# Fitting a nanobody to the loops of a plant protease inhibitor

A protein surface made mostly of loops poses an awkward chemical problem: a binder must cover scattered greasy side chains while accommodating the exposed backbone and polar groups between them. The target here, a protease inhibitor from the Brassicaceae, offers such a site, with leucine, isoleucine and valines lying among amides, acids and a tyrosine. The binder is a nanobody. All the structures and effects described are computed predictions for the interface, and none has been measured.

Target sequence: MSSECAGKNSWPELLGTNGDYAASVIERENSRVDAMVILDGTPVTGDFRCDRVRVRVNRNRIVVQVPTTG

Starting nanobody: QVQLVESGGGLVQAGGSLRLSCAASGFTIKYAVSHWYRQAPGKEREWVAAITFDGDRTHYADSVKGRFTISRDNAKNTVYLQMNSLKPEDTAVYYCNVVRPLSDGRARHYWGQGTQVTVSS

Folding the sequences together gives this model.
């Protein structure tokens, strides 16, 4: 599924970083998005949003999924 | 004391294959996320692939998905990139990058010196 969102929409470089740090970087690099740290495996809605990035972390709050708008 | 050394680059014909290695010393990669990046002359560094320590999940850039495979051998403390069906646009210096989270919420990044991959048509 392709994204037509304005600005940067994917942050693979943040894999392995702290989730809270990653969320702050994301919001700094694209001021149009809210970045939300969630535990990996948390069920999420099936809708798509250009103003949302879910930062999936393991129990140690380390990013384990590429943060992407959606 | 920490060192990452890439190897396995070279000249290859389009459609060919190469396997890159990134040998780590001075720390264990078992609890770190490992990445491959590449940079062609005059272009910005581009993320290529990653392998996580939590479940050994792999991630790929769309431009390489289906052709490249990242893997890890913890006993050899080495990360690999198997590159198949190579295209001239894959020509670049390939860099290994290992990210370790620190207890203070930061991460430490380790980079290798890179290995040249050249794909001729």
């Amino acid at each position: 599924m392709s994204s037509e969102c304005a600005g940067k929409n994917s942050w693979p470089e943040l894999l392995g970083t702290n989730g809270d740090y990653a969320a702050s970087v994301i919001e700094r690099e694209n001021s149009r998005v809210d970045a939300m740290v969630i535990l990996d495996g948390t069920p999420v809605t099936g809708d798509f949003r250009c103003d949302r990035v879910r930062v999936r972390v393991n129990r140690n709050r380390i990013v384990v999924q590429v943060p992407t708008t959606g | 004391q920490v060192q990452l050394v890439e190897s396995g680059g070279g000249l290859v014909q389009a459609g060919g294959s190469l396997r890159l290695s990134c040998a780590a010393s001075g720390f264990t990669i078992k609890y770190a996320v490992s990445h491959w990046y590449r940079q062609a002359p005059g272009k910005e560094r581009e993320w290529v692939a990653a392998i996580t320590f939590d479940g050994d999940r792999t991630h790929y850039a769309d431009s390489v998905k289906g052709r490249f495979t990242i893997s890890r051998d913890n006993a050899k403390n080495t990360v690999y990139l198997q590159m198949n069906s190579l295209k001239p646009e894959d020509t670049a210096v390939y860099y290994c990058n290992v990210v370790r989270p620190l207890s203070d919420g930061r991460a430490r990044h380790y980079w290798g010196q890179g290995t040249q991959v050249t794909v001729s048509s």

Residues are numbered sequentially along each chain, without an antibody numbering scheme. In the starting model, the nanobody's CDR1 loop lies over the target's Leu15 and Gly16. CDR2 covers the stretch from Ile62 to Val66 and reaches Asp40 and Asn58, while CDR3 meets Gly16, Thr17 and Ile62. Framework Trp47 rests on the target's Pro12.

Mutations are always in the nanobody, and the residues they touch belong to the target. Each mutant is made from, and compared with, the reference, meaning the best design so far.

## 1. Positions 33, 35 and 107

We change valine 33 to phenylalanine, histidine 35 to valine and alanine 107 to serine. Val33 covers the target's Leu15 and Gly16, His35 touches Leu15 and hydrogen-bonds to its backbone, and Ala107 meets Thr17.

Predicted binding is weaker, and the mutant has no reliable placement on the target. Valine cannot make the histidine's hydrogen bond, and phenylalanine may crowd the loop, but the three effects cannot be separated.

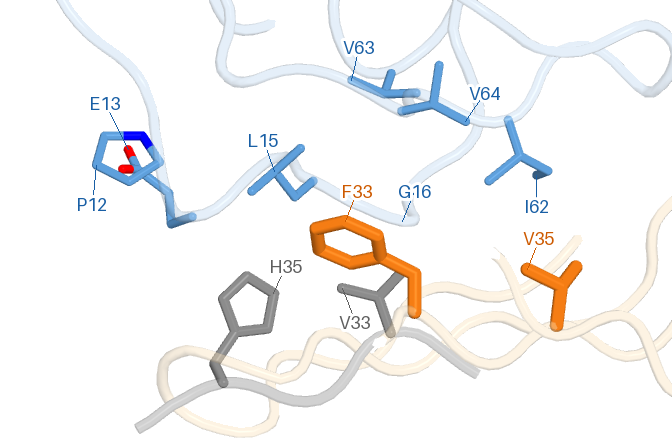
Valine 33 to phenylalanine and histidine 35 to valine near the target's Leu15 and Gly16, with old side chains in gray, new ones in orange and target residues in blue. Throughout, dashed lines are the polar contacts of just the one model drawn; the discussion ignores those that don't recur across predictions.

## 2. Position 59

The sole mutation is histidine 59 to isoleucine, in CDR2. The histidine lies against the target's Leu15, Gln65 and Val66.

Computed binding goes down, and the model cannot settle on a complex. Although two of those neighbors are greasy, hydrophobicity alone is evidently insufficient. A flat ring with polar nitrogens probably suits this mixed surface better than a branched hydrocarbon.

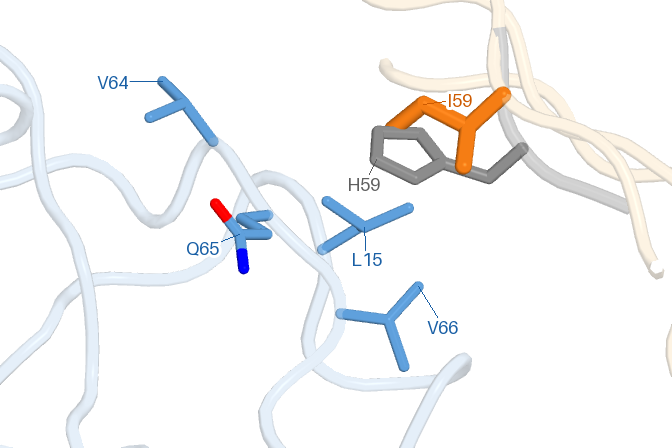
Histidine 59 to isoleucine beside the target's Leu15, Val64, Gln65 and Val66.

## 3. Positions 53, 101 and 105

This mutant takes phenylalanine 53 to serine, proline 101 to leucine and glycine 105 to alanine. Phe53 and Pro101 both touch the target's Ile62, while Gly105 grazes Asn18 and Tyr21.

The combination is predicted to be damaging and leaves the binding geometry uncertain. Altering both partners of Ile62 may be responsible, as may a change in the shape of CDR3. The starting design remains the reference.

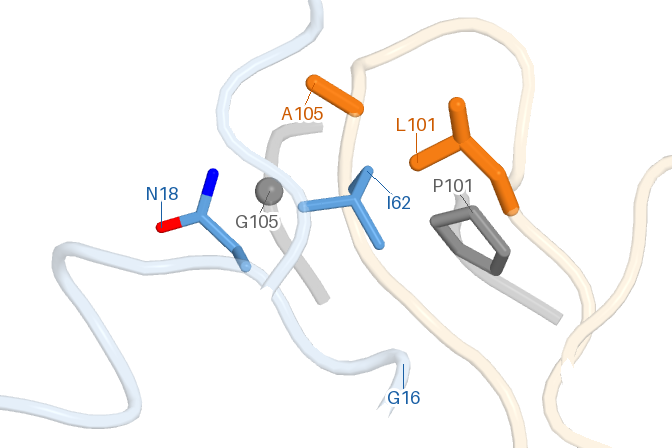
Proline 101 to leucine and glycine 105 to alanine, with the target's Gly16, Asn18 and Ile62.

## 4. Position 107

Here we change alanine 107 to proline, in CDR3. The alanine sits against the target's Thr17.

Predicted binding is much stronger, and this mutant becomes the reference. Pro107 keeps the Thr17 contact and also reaches Tyr21. Proline rings stack well on aromatic side chains and restrict the backbone, so the gain plausibly combines added contact with a steadier loop. This time the credit belongs to a single mutation.

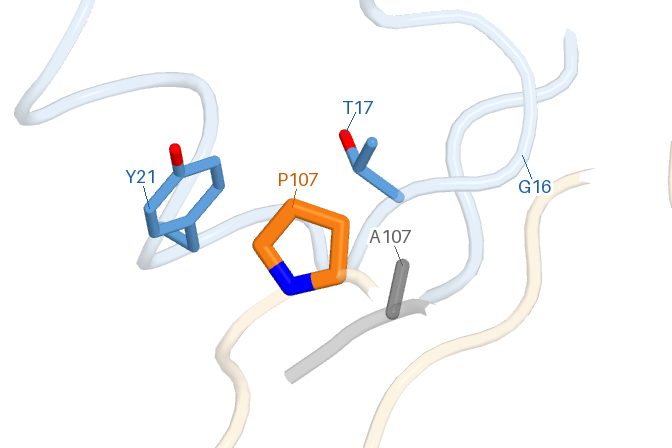
Alanine 107 to proline beside the target's Gly16, Thr17 and Tyr21.

## 5. Positions 28, 52 and 106

The mutations are threonine 28 to serine, threonine 52 to leucine and arginine 106 to proline. In the reference, Thr28 has no consistent partner, Thr52 only brushes the target's Val64, and Arg106 just reaches Tyr21.

Computed binding falls sharply, so the set is dropped. Yet Leu52 now touches both Leu15 and Val64, Pro106 lies against Tyr21, and Ser28 stays clear of the target. These contacts do not explain the loss.

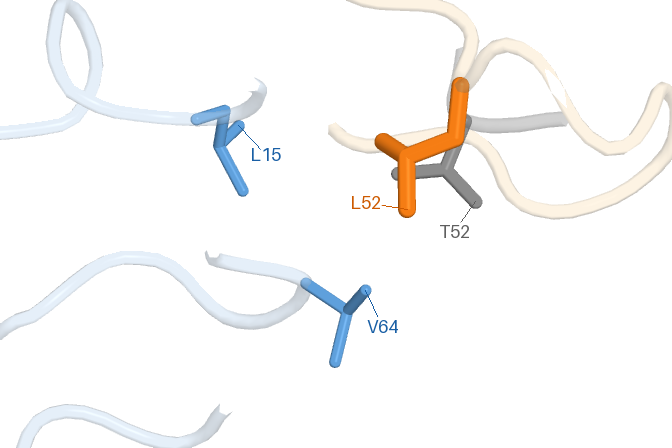
Threonine 52 to leucine, with the target's Leu15 and Val64.

## 6. Positions 50, 54 and 107

Next come alanine 50 to arginine, aspartate 54 to asparagine and proline 107 to valine. Ala50 and Asp54 lightly touch the target's Leu15 and Asn58, respectively, and Pro107 spans Thr17 and Tyr21.

This mutant is predicted to be severely damaged, with no trustworthy pose. It gives up the favorable proline and puts a long, charged side chain beside a leucine; either could be costly.

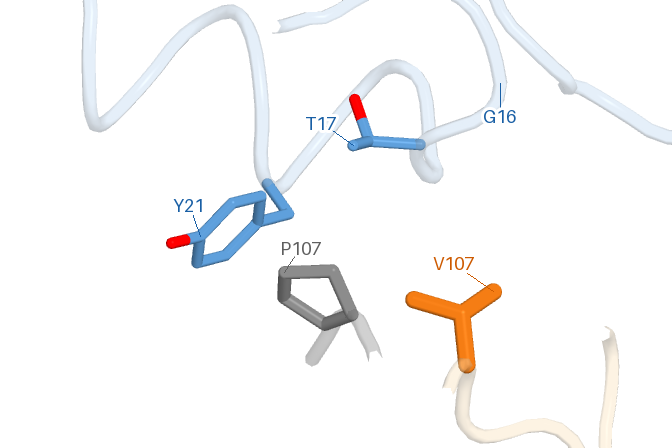
Proline 107 to valine near the target's Thr17 and Tyr21, with the mutant laid onto the reference's pose.

## 7. Positions 35, 53 and 101

We take histidine 35 to proline, phenylalanine 53 to isoleucine and proline 101 to isoleucine. His35 now touches the target's Glu13 as well as Leu15, keeping its backbone hydrogen bond. Phe53 skims Asn58, and Pro101 rests on Ile62.

Predicted binding is far weaker, and no convincing complex emerges. Proline at 35 removes the hydrogen bond and could distort the underlying strand, though the other mutations may contribute.

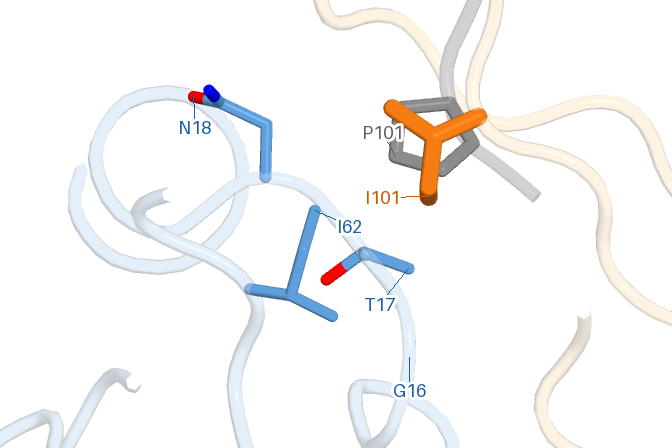
Proline 101 to isoleucine near the target's Thr17 and Ile62, with the mutant superimposed on the reference's pose.

## 8. Positions 100, 104 and 106

All these mutations fall in CDR3: arginine 100 to aspartate, aspartate 104 to serine and arginine 106 to proline. Arg100 grazes the target's Gly16, Asp104 has no lasting contact, and Arg106 brushes Tyr21.

Computed binding goes up, and all three enter the reference. Pro106 joins Pro107 against Tyr21, Ser104 lightly touches Asn18 and Tyr21, and Asp100 has no steady partner. The unchanged Pro101 gains contact with Thr17. A stiffer, better-seated loop is a reasonable interpretation, but Pro106 was also in mutant 5 and cannot take the credit alone.

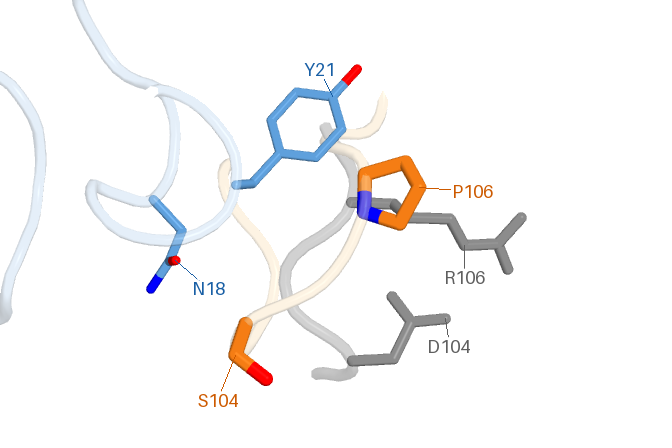
Arginine 106 to proline and aspartate 104 to serine, with the target's Asn18 and Tyr21.

## 9. Positions 33, 57 and 101

Now we change valine 33 to serine, arginine 57 to isoleucine and proline 101 to phenylalanine. Val33 covers the target's Leu15 and Gly16, and Pro101 touches Thr17 and Ile62. Arg57 forms a salt bridge with Asp40, lies along Val64 and hydrogen-bonds to Gln65.

The set is predicted to be very damaging, and the nanobody's position becomes uncertain. Isoleucine can replace neither of the arginine's polar interactions, and phenylalanine may be too bulky for the proline's place.

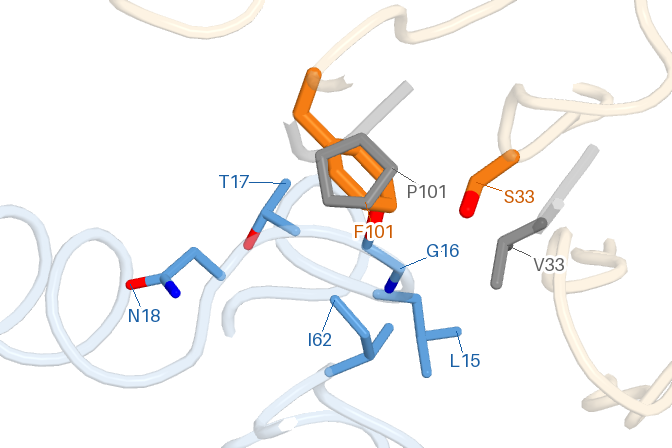
Proline 101 to phenylalanine and valine 33 to serine, with the target's Leu15, Gly16, Thr17 and Ile62.

## 10. Positions 33, 52 and 53

This mutant combines valine 33 to alanine, threonine 52 to leucine and phenylalanine 53 to proline. Val33 lies over the target's Leu15 and Gly16, Thr52 brushes Val64, and Phe53 here touches Asn58 and Ile62.

The trio is predicted to be advantageous and joins the reference. Leu52 bridges Leu15 and Val64, and His59 gains a hydrogen bond to the Val64 backbone. Meanwhile Ala33 only grazes its neighbors, Pro53 makes no consistent contact, and Val99 loosens its hold on Gly16 and Thr17.

Leucine suits the greasy patch, and shrinking residue 33 may give it room. That could be why Leu52 fares differently here than in mutant 5, although the accompanying mutations differ in other ways too.

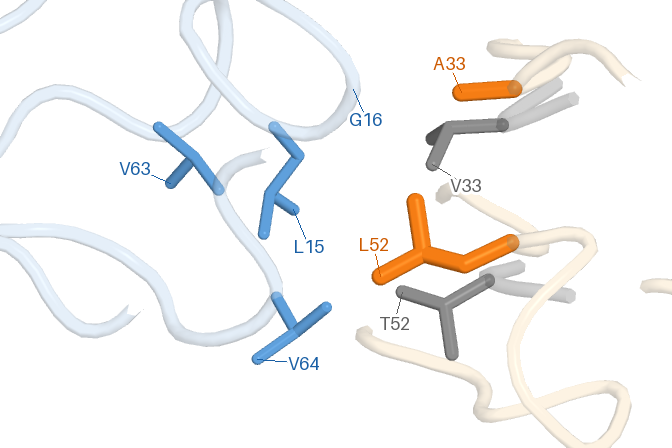
Threonine 52 to leucine and valine 33 to alanine beside the target's Leu15, Gly16 and Val64.

## 11. Positions 52, 104 and 107

We change leucine 52 to phenylalanine, serine 104 to histidine and proline 107 to tryptophan. Leu52 spans the target's Leu15 and Val64, Ser104 skims Asn18 and Tyr21, and Pro107 touches Thr17 and Tyr21.

Computed binding drops steeply, and the model finds no dependable arrangement. Each replacement is a larger aromatic residue, so crowding is a plausible cause.

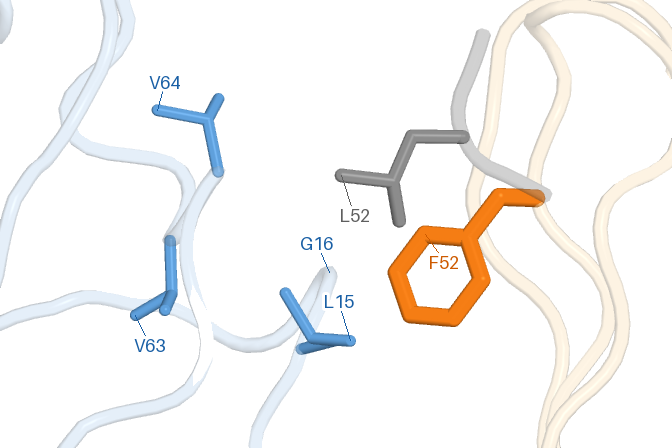
Leucine 52 to phenylalanine, with the target's Leu15, Gly16, Val63 and Val64.

## 12. Positions 99, 104 and 107

Here the mutations are valine 99 to alanine, serine 104 to proline and proline 107 to leucine. Val99 lightly touches the target's Leu15 through Thr17, Ser104 grazes Asn18 and Tyr21, and Pro107 rests on Thr17 and Tyr21.

Predicted binding is much weaker. None of the new residues holds a contact, and Pro101 loses Thr17, although Asp54 gains a hydrogen bond to Asn58. CDR3 appears to disengage, suggesting that a proline's value depends on where it sits in the loop.

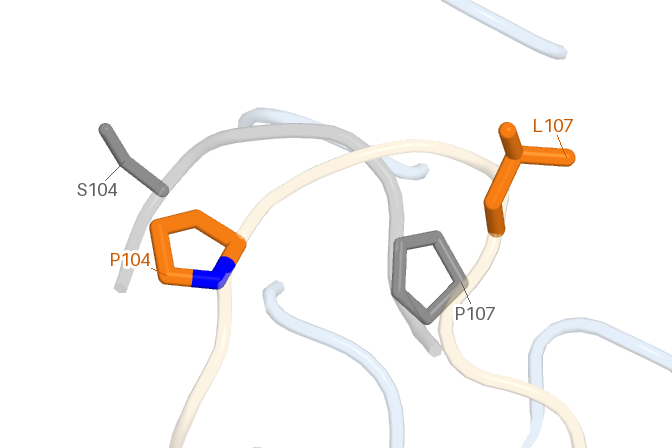
Proline 107 to leucine and serine 104 to proline, with the reference laid onto the new pose and no target residue near enough to draw.

## 13. Positions 33, 35 and 107

This mutant takes alanine 33 to leucine, histidine 35 to asparagine and proline 107 to glutamine. Ala33 brushes the target's Leu15 and Gly16, His35 touches Glu13 and hydrogen-bonds to the Leu15 backbone, and Pro107 meets Thr17 and Tyr21.

The changes are predicted to be highly damaging, with no credible docking. Asparagine can form hydrogen bonds but may lack histidine's reach; added bulk at 33 and the lost proline are equally plausible causes.

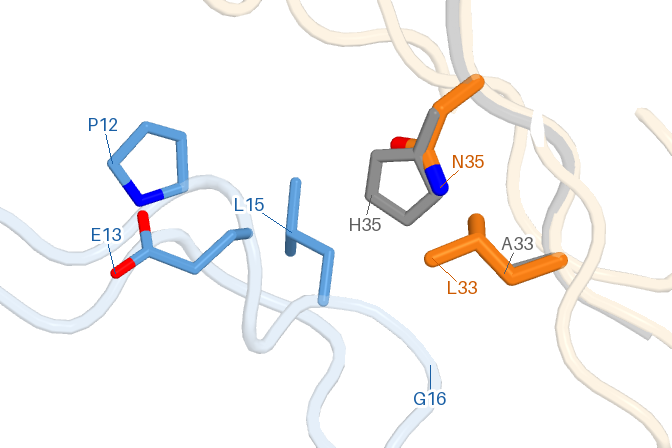
Histidine 35 to asparagine and alanine 33 to leucine near the target's Glu13, Leu15 and Gly16, with the mutant placed in the reference's pose.

## 14. Positions 54, 105 and 107

We take aspartate 54 to tyrosine, glycine 105 to arginine and proline 107 to asparagine. Asp54 now lies against the target's Val64, Gly105 grazes Tyr21, and Pro107 covers Thr17 and Tyr21.

Computed binding goes down a long way. No replacement finds a stable partner. Ala33 moves closer to Gly16, but His59 loses Val66 and Pro101 loses Thr17. As in mutant 12, removing Pro107 coincides with a wider loosening of CDR3.

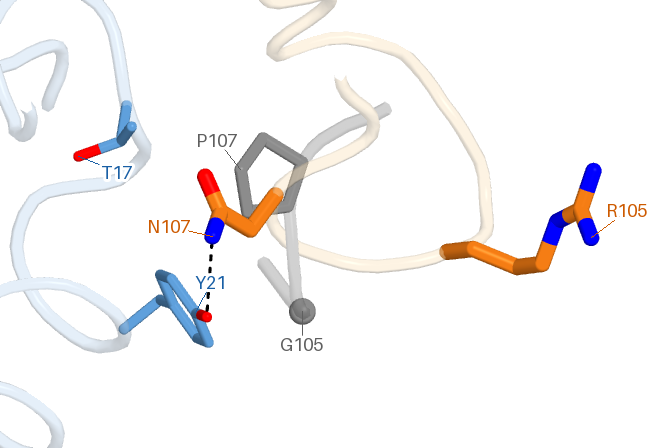
Proline 107 to asparagine and glycine 105 to arginine, with the target's Thr17 and Tyr21.

## 15. Positions 35, 50 and 104

The mutations are histidine 35 to alanine, alanine 50 to leucine and serine 104 to glycine. His35 holds the target's Glu13 and Leu15, Ala50 just reaches Leu15, and Ser104 skims Asn18 and Tyr21.

Predicted binding weakens greatly. Leu50 does contact Leu15, but Ala35 lets go of the target, Leu52 loses Leu15 and His59 loses Val66. Gly104 keeps the serine's light contacts, and Asp54 gains a hydrogen bond to Asn58. The new leucine seems to displace existing packing without making up for the histidine's backbone hydrogen bond.

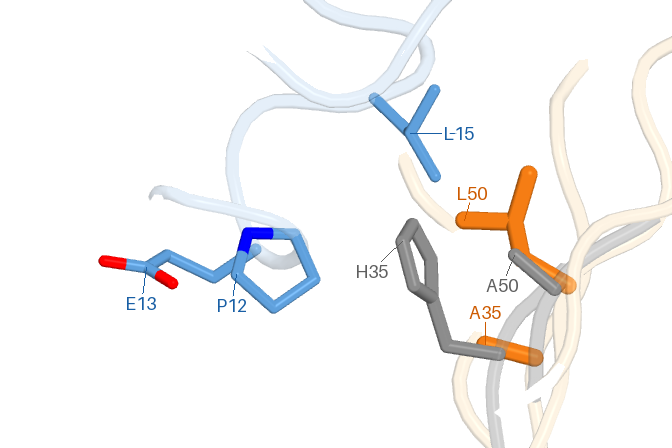
Histidine 35 to alanine and alanine 50 to leucine beside the target's Pro12, Glu13 and Leu15.

## 16. Positions 57, 104 and 105

We change arginine 57 to isoleucine, serine 104 to arginine and glycine 105 to valine. Arg57 pairs with the target's Asp40 and lies along Val64. Ser104 brushes Asn18 and Tyr21, and Gly105 also grazes Tyr21.

Computed binding goes down. Val105 gains a closer contact with Tyr21, but Arg104 finds no partner and Ile57 only skims Val64. Asp54 loses Val64, and Pro101 loses Thr17 and Ile62. The missing salt bridge and the unseated CDR3 probably outweigh the extra contact.

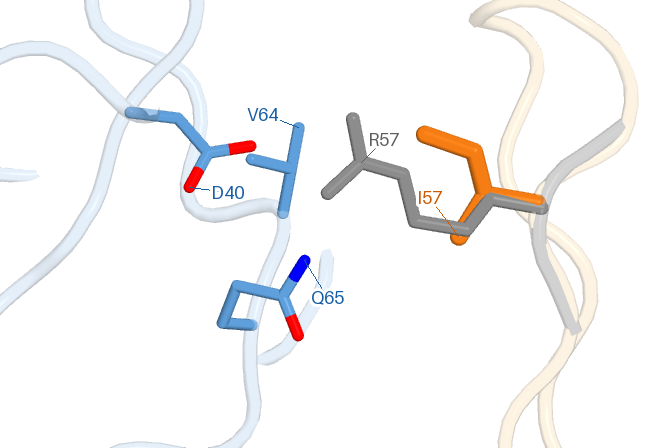
Arginine 57 to isoleucine, with the target's Asp40, Val64 and Gln65.

## 17. Positions 35, 54 and 57

This mutant combines histidine 35 to tyrosine, aspartate 54 to methionine and arginine 57 to asparagine. His35 touches the target's Glu13 and bonds to the Leu15 backbone. Asp54 and Arg57 both meet Val64, with Arg57 also reaching Asp40.

Predicted binding is far weaker, and the pose is unresolved. Tyrosine is probably too long to reproduce the histidine's hydrogen bond, and asparagine cannot form the salt bridge. The reference is unchanged.

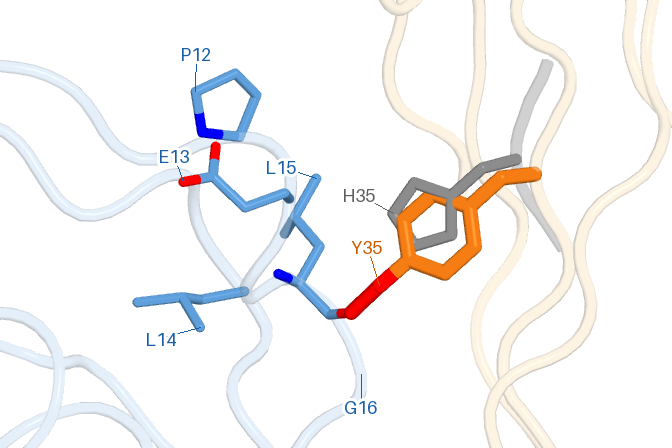
Histidine 35 to tyrosine near the target's Pro12, Glu13, Leu15 and Gly16.

## The resulting design

The best design is mutant 10, which also carries the mutations of mutants 4 and 8. It differs from the start in having Ala33, Leu52, Pro53, Asp100, Ser104, Pro106 and Pro107. Its interface is modelled with confidence, and its predicted binding is much stronger than the starting nanobody's.

Final nanobody: QVQLVESGGGLVQAGGSLRLSCAASGFTIKYAASHWYRQAPGKEREWVAAILPDGDRTHYADSVKGRFTISRDNAKNTVYLQMNSLKPEDTAVYYCNVVDPLSSGPPRHYWGQGTQVTVSS

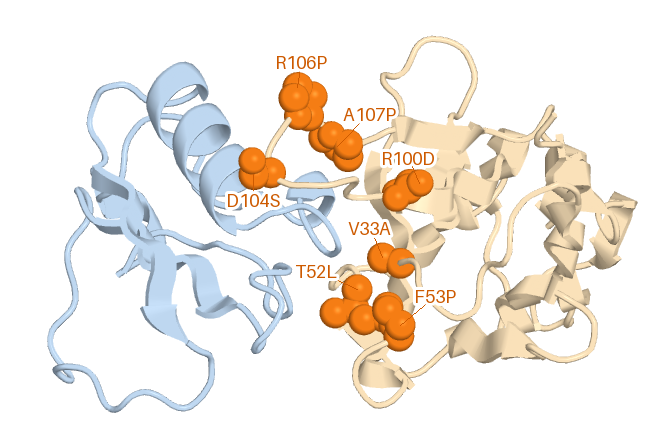
The final complex, with the target in pale blue, the nanobody in pale orange and the side chains that differ from the start as orange spheres.

## What this target wants from a binder

The predictions favor compact rings against the target's Thr17 and Tyr21. The nanobody's Pro107 has the clearest support, since it improves computed binding on its own and every mutant that removes it fares much worse. Pro106 adds contact with Tyr21, and Pro101 links Thr17 to Ile62.

Around the target's Leu15 and Val64, the models favor moderate hydrophobic bulk alongside well-placed polar groups. Leu52 spans the two side chains, with a small residue at 33 nearby. His35 hydrogen-bonds to the backbone of Leu15 and His59 to that of Val64. Arg57 supplies a long, positive side chain for the target's Asp40, while Asp54 also touches Val64. Trp47 covers Pro12, though it is never varied.

The predictions argue against trading those histidines or the arginine for hydrocarbons, replacing the prolines at 101 and 107, or crowding positions 33, 50 and 52 with large side chains. Apart from histidine 59 to isoleucine, these warnings rest on combined mutations and are less certain for any one position. A new contact appears worthwhile only when the surrounding hydrogen bonds, salt bridge and loop packing survive it.